# Designing a minibinder for 7551_t:CDS:1

The target is 7551_t:CDS:1, from Funneliformis.

Target sequence: MDPEYVNRIQPPPIPPVITAIDLLPARASMRATDINHLKIKYFNGEKAYYVACKRQRDLQGLGSLPQTIVSLTASKLWNSEPKNVKQAYIDMAQQAYETYQQRYIALYQRRI

Starting binder: MTAEQIKELIRSVAAADETAIRLHKESLEAVEAAGGEDEEEQRLDVEPPFEKVSDSLAMAWMKLGTALLKQEEKEQ

Modelled complex:
Amino acid sequence: MDPEYVNRIQPPPIPPVITAIDLLPARASMRATDINHLKIKYFNGEKAYYVACKRQRDLQGLGSLPQTIVSLTASKLWNSEPKNVKQAYIDMAQQAYETYQQRYIALYQRRI
Amino acid sequence: MTAEQIKELIRSVAAADETAIRLHKESLEAVEAAGGEDEEEQRLDVEPPFEKVSDSLAMAWMKLGTALLKQEEKEQ
Repeated sequence: MDPEYVNRIQPPPIPPVITAIDLLPARASMRATDINHLKIKYFNGEKAYYVACKRQRDLQGLGSLPQTIVSLTASKLWNSEPKNVKQAYIDMAQQAYETYQQRYIALYQRRI
Repeated sequence: MTAEQIKELIRSVAAADETAIRLHKESLEAVEAAGGEDEEEQRLDVEPPFEKVSDSLAMAWMKLGTALLKQEEKEQ
């Protein structure tokens, strides 16, 4: 694979708004006993950064690039990002989780 | 793992993703061709499993990409 990833996707600018819908792969898949698993797997800075890179790819007109290239490019760019940028994505993912968690708890509290 | 072994794994996962994408499309086409009264409901049964697989592969590549960068630094 040469080169393994083409550096055609630019680093995302100021972090975009990213919500639970963007981070979760299956919008209809909700289970009360799995909410901590969802946090660990989906509501993290790397996932948020991957989502931002996917949006950046589309904004640059590079929508034909496969998911493999987007993910590998995102890993390279993520590892190069300054600590404050990484923290912004981590914080954004945490905020998305807290919003999702409140909605999720409210749905389950209606089941008496 | 060597850097070359990590690259080999990345390529293998990419081939699996291409297969998953094709089978997903074929599953949706089969639902449409059958044309049942519950077509929309059947389509919603197909999408979540494939979305989970696709997301898992994307995050696996993030991890492998990081591992590759670190291993290439060691082998430099």

All structures and binding effects here are computed predictions, with no experimental measurements behind them.

## Candidate 1

Problem: What happens when the binder changes from G to E at position 65, in its second helix?

Solution: The candidate ranks far lower than the starting design, our template, and has no reliable pose. G65 grazes target L72 and S75, probably leaving little room for a long, charged side chain.

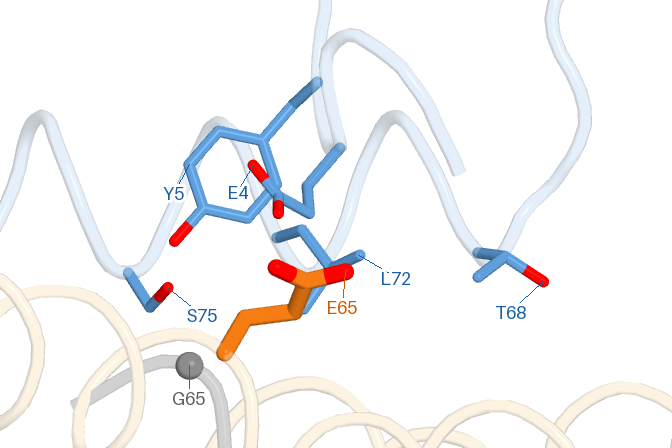
G to E at position 65, overlaid on the template's pose near target L72 and S75, with the old side chain gray, the new orange and target residues blue. Dashes in these pictures mark polar contacts in a single prediction; the description keeps to bonds found in a majority of the models.

## Candidate 2

Problem: What about G to S at position 65?

Solution: The modelled interface deteriorates sharply, and placement is again uncertain. Even a small side chain is poorly tolerated, suggesting that glycine lets the helix lie close to target L72 and S75.

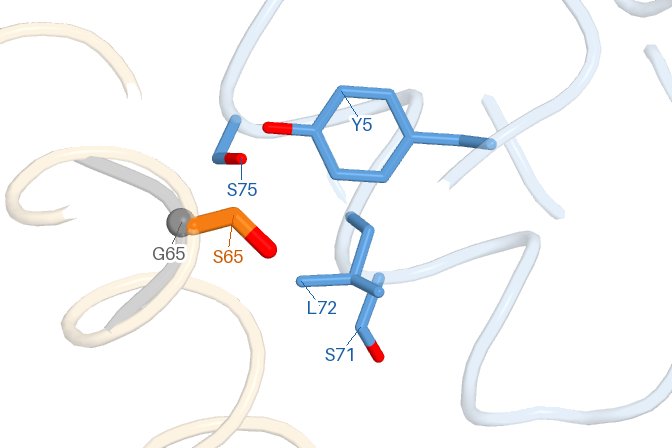
G to S at position 65, overlaid near target L72 and S75.

## Candidate 3

Problem: How does S to T at position 54 fare with E to H at position 72, both in the second helix?

Solution: The pair ranks far lower, without a dependable pose. Binder S54 hydrogen-bonds to target Q67, while binder E72 has no lasting contact. Threonine's branch might disturb that bond, but neither change is isolated.

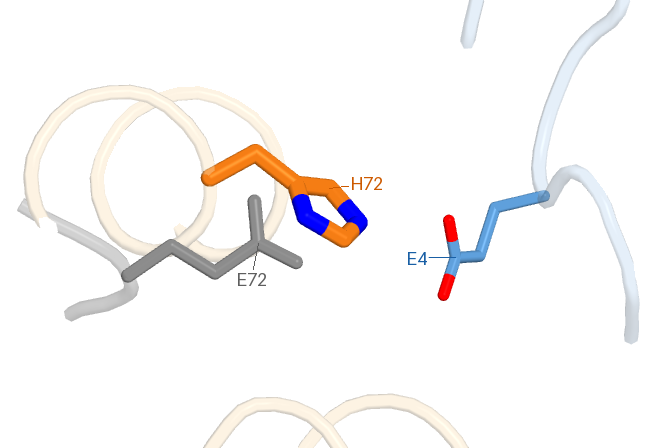
E to H at position 72, overlaid near target E4.

## Candidate 4

Problem: What follows from K to L at position 7, in the first helix, plus T to F at position 66, in the second?

Solution: Together they are predicted to destabilize the complex greatly, leaving its arrangement unclear. Binder K7 makes no regular contact, but T66 hydrogen-bonds to target N79, which a phenyl ring cannot do. Either change could be responsible.

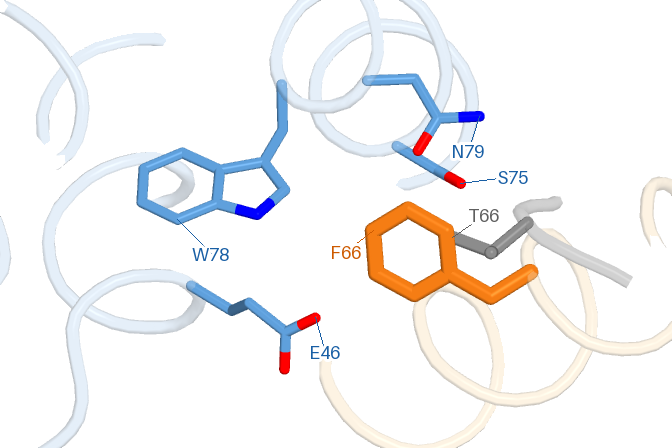
T to F at position 66, with target S75, W78 and N79.

## Candidate 5

Problem: Does L to A at position 68, in the second helix, matter?

Solution: It ranks far lower and yields no trustworthy pose. Binder L68 has no persistent target contact, so contacts do not explain this. It may support the binder's own fold.

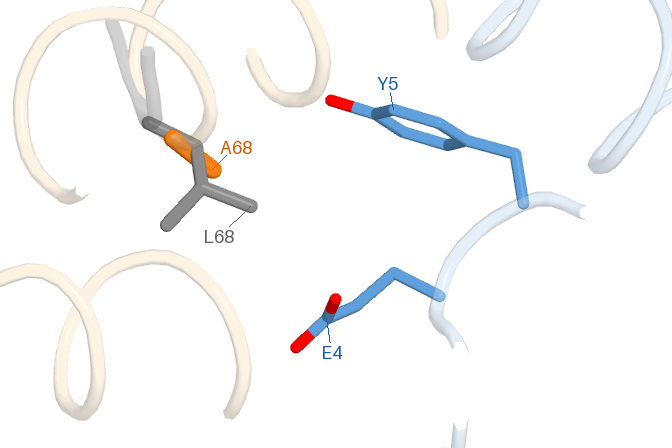
L to A at position 68, overlaid near target E4 and Y5.

## Candidate 6

Problem: What does S to T at position 56, in the second helix, do?

Solution: The ranking is essentially unchanged, so the template stays. Binder S56 brushes target K41, whereas T56 makes no consistent contact, and binder D55 stops resting against target P25. Both contacts appear dispensable.

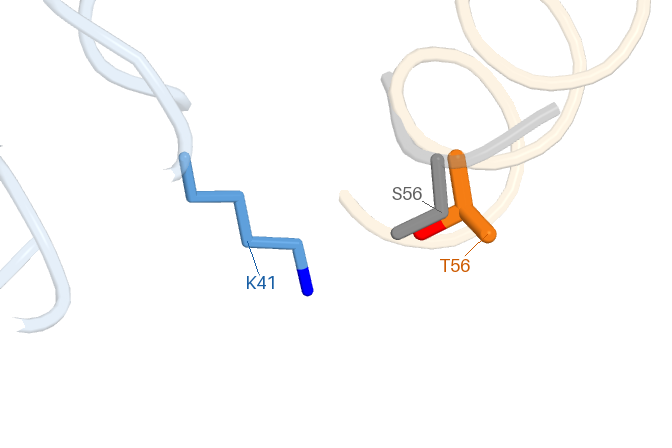
S to T at position 56, with target K41.

## Candidate 7

Problem: How about S to A at position 56 with L to M at position 69, along the same helix?

Solution: The modelled interface deteriorates severely, with no convincing pose. Binder S56 only skims target K41, while L69 lies against target K76 and N79. Flexible methionine may fit there less well, though the pair prevents assigning blame.

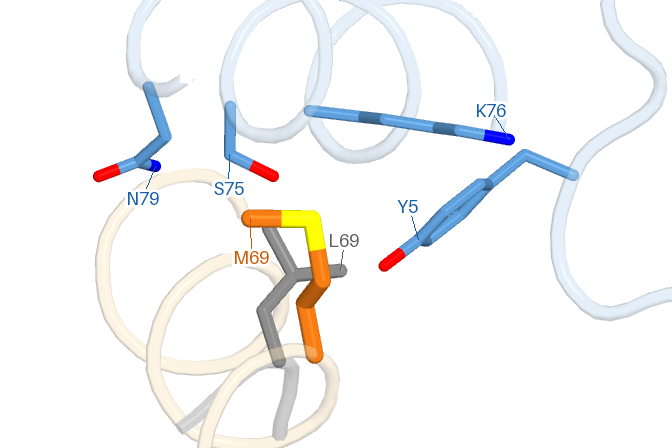
L to M at position 69, overlaid near target K76 and N79.

## Candidate 8

Problem: What comes of A to L at position 58, in the second helix?

Solution: The change is predicted to destabilize the complex strongly, and the pose becomes uncertain. Binder A58 sits against target Y50, with a backbone-mediated hydrogen bond to target S71. Leucine is probably too bulky for so close an approach.

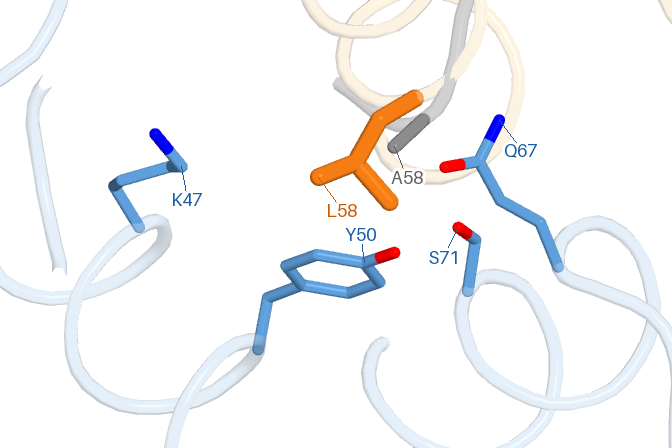
A to L at position 58, overlaid near target Y50 and S71.

## Candidate 9

Problem: How does S to R at position 54 compare?

Solution: It ranks far lower, with no reliable placement. Arginine can donate hydrogen bonds, but probably cannot reproduce serine's short reach to target Q67. Both candidates that replace this serine fare poorly.

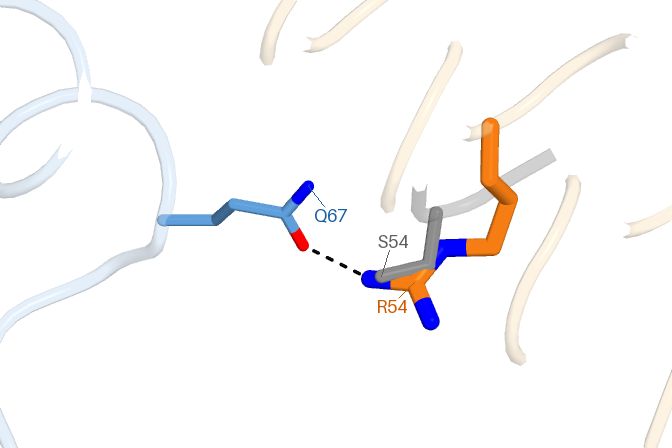
S to R at position 54, with target Q67.

## Candidate 10

Problem: What about K to R at position 7 with D to N at position 55, one in each helix?

Solution: The modelled interface deteriorates greatly, and no clear pose emerges. Binder D55 rests on target P25 and forms a salt bridge with target K47. Losing that charge is a plausible cause, although the change at the noncontacting position 7 cannot be excluded.

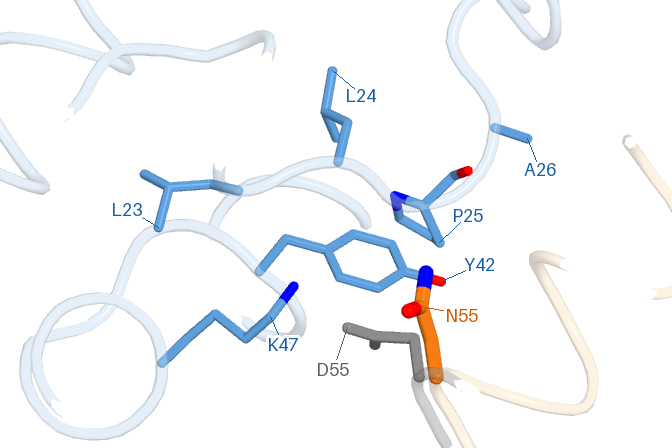
D to N at position 55, overlaid near target P25 and K47.

## Candidate 11

Problem: What is the effect of M to F at position 62, in the second helix?

Solution: The modelled interface improves, and this candidate becomes the template. Binder M62 lies against target E46, S71, A74 and S75. F62 gives up S71 but adds Y50, W78 and a backbone-mediated hydrogen bond with S75. Binder M59 also reaches target Y50, and T66 gains hydrogen bonding to target S75. The ring likely fills this aromatic-lined patch better.

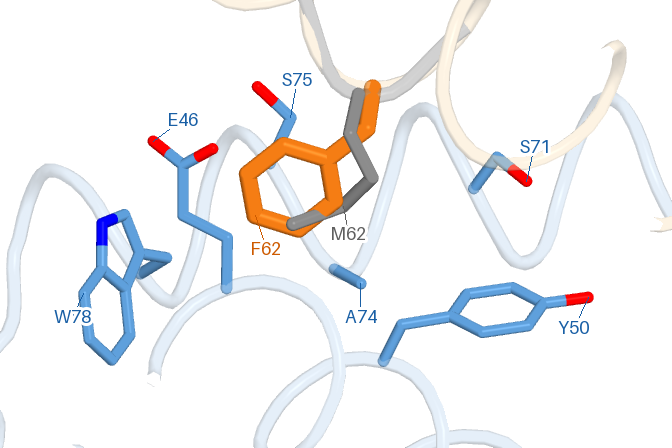
M to F at position 62, with target Y50, S75 and W78.

## Candidate 12

Problem: What happens with F to H at position 62?

Solution: This ranks far below the new template and lacks a dependable pose. Histidine is aromatic but smaller and more polar, suggesting that the patch by target Y50 and W78 favors hydrophobic bulk.

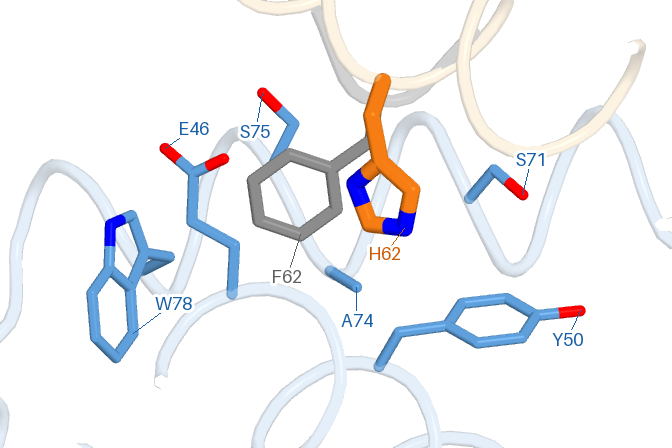
F to H at position 62, overlaid near target Y50 and W78.

## Candidate 13

Problem: How does K to F at position 52, in the second helix, fare?

Solution: It ranks about level and is not kept. Binder K52 has no lasting contact, and F52 merely grazes target K41 and Y42, probably burying little surface. Binder W61 gains contact with target L72, to no evident benefit.

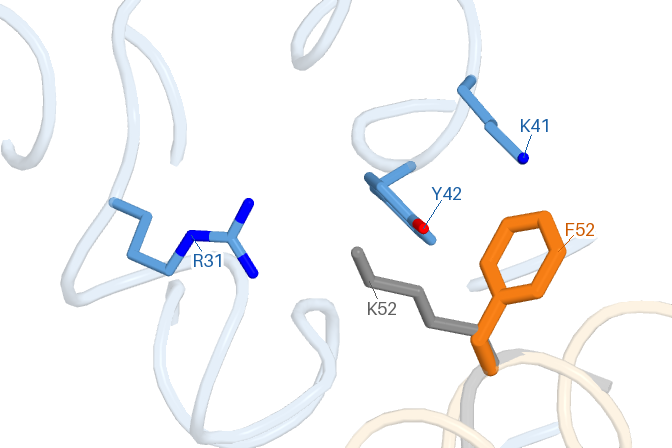
K to F at position 52, with target K41 and Y42.

## Candidate 14

Problem: What does D to N at position 17, in the first helix, bring?

Solution: The modelled interface holds steady, and the template stays. Both residues only brush target Q67, so the charge seems unimportant in this design.

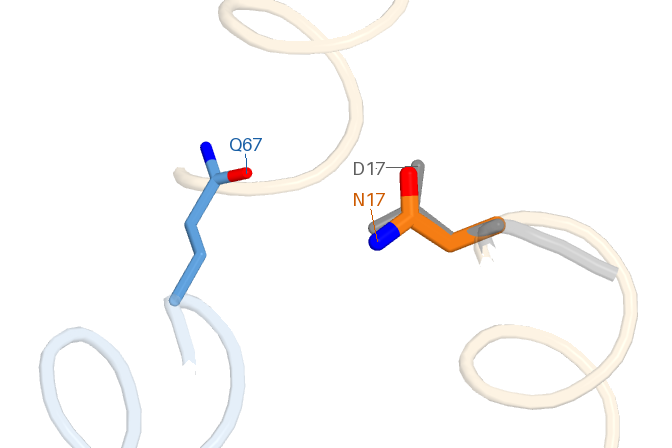
D to N at position 17, with target Q67.

## Candidate 15

Problem: What results from P to D at position 48 with W to A at position 61, both in the second helix?

Solution: The pair is predicted to stabilize the complex greatly and becomes the template. Like the proline, binder D48 rests against target R27, but it adds a salt bridge to target R31. Binder W61 presses on target Q67 and T68, whereas A61 lightly touches T68, S71 and L72.

Binder D17 now lies against target Q67 and hydrogen-bonds to it, while the hydrogen bonds from binder F62 and T66 to target S75 disappear. The new charge pair may help, as may the room freed near Q67, but neither change is tested alone.

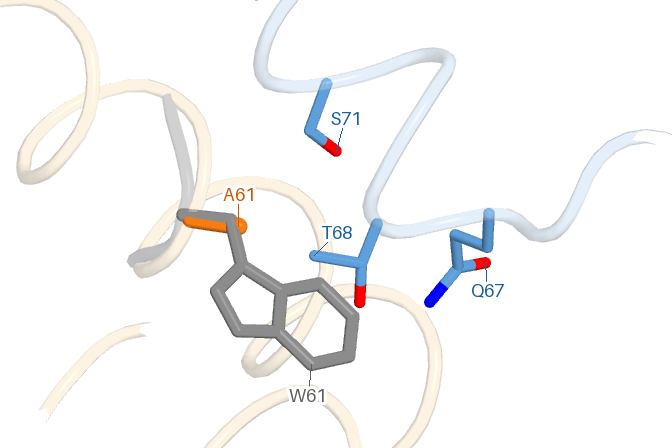
W to A at position 61, with target Q67, T68 and S71.

## Candidate 16

Problem: What does K to F at position 52 do in this template?

Solution: The ranking hardly moves, and lysine stays. Binder K52 now rests on target P25, and F52 trades that for glancing contact with target K41 and Y42, apparently an even exchange.

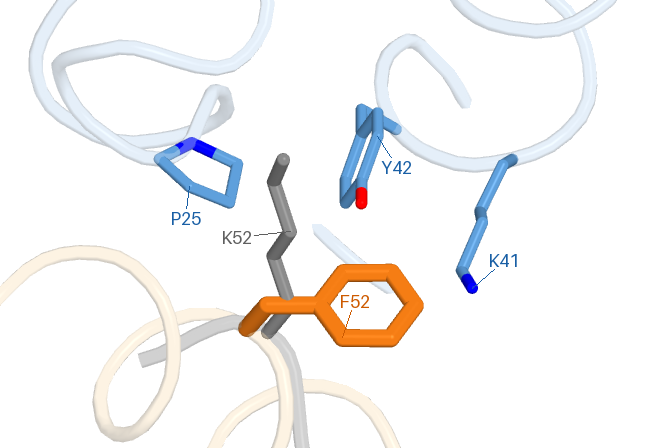
K to F at position 52, with target P25, K41 and Y42.

## Candidate 17

Problem: What about K to R at position 63, in the second helix?

Solution: It ranks much the same and is not adopted. Binder K63's salt bridge to target E46 gives way to a faint contact from R63, while binder E51 gains packing against target A26. Retaining the positive charge may be enough.

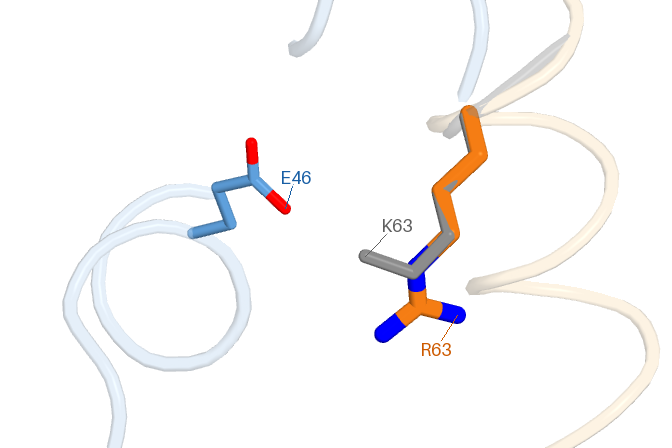
K to R at position 63, with target E46.

## What the target wants

Candidate 15 is the best design, ranking far above the start with a confidently predicted interface. It carries P to D at position 48, W to A at position 61 and M to F at position 62.

Final binder: MTAEQIKELIRSVAAADETAIRLHKESLEAVEAAGGEDEEEQRLDVEDPFEKVSDSLAMAAFKLGTALLKQEEKEQ

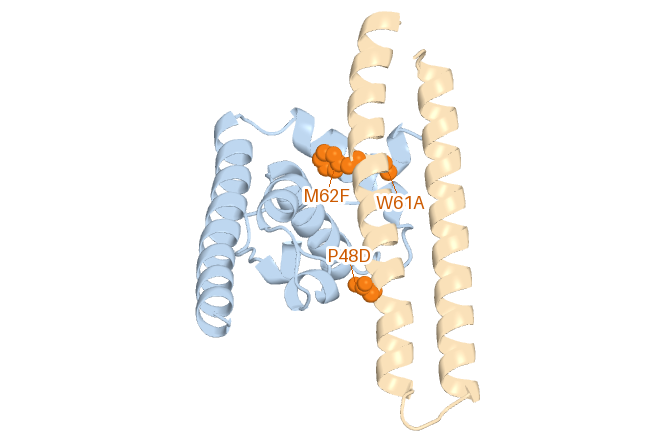
The final complex, with the target pale blue, the binder pale orange and changed side chains as orange spheres.

The predictions favor an interface carried mainly by the binder's second helix. They prefer a hydrophobic ring at position 62, against target Y50 and W78, with tiny G65 and A58 where the chains approach closely. Binder M59 and L69 add packing, as do I10 and A14 from the first helix.

Around this core, the favored design pairs binder D48, D55 and K63 with target R31, K47 and E46, respectively. Binder S54 and D17 hydrogen-bond to target Q67, and T66 to target N79. D48 and A61 are supported only as a pair, while the changes tried singly at positions 17, 52, 56 and 63 make little difference.

The predictions argue against enlarging positions 58 or 65, placing histidine at 62 or arginine at 54, and trimming L68. Evidence from paired changes also suggests caution in replacing D55, T66 or L69.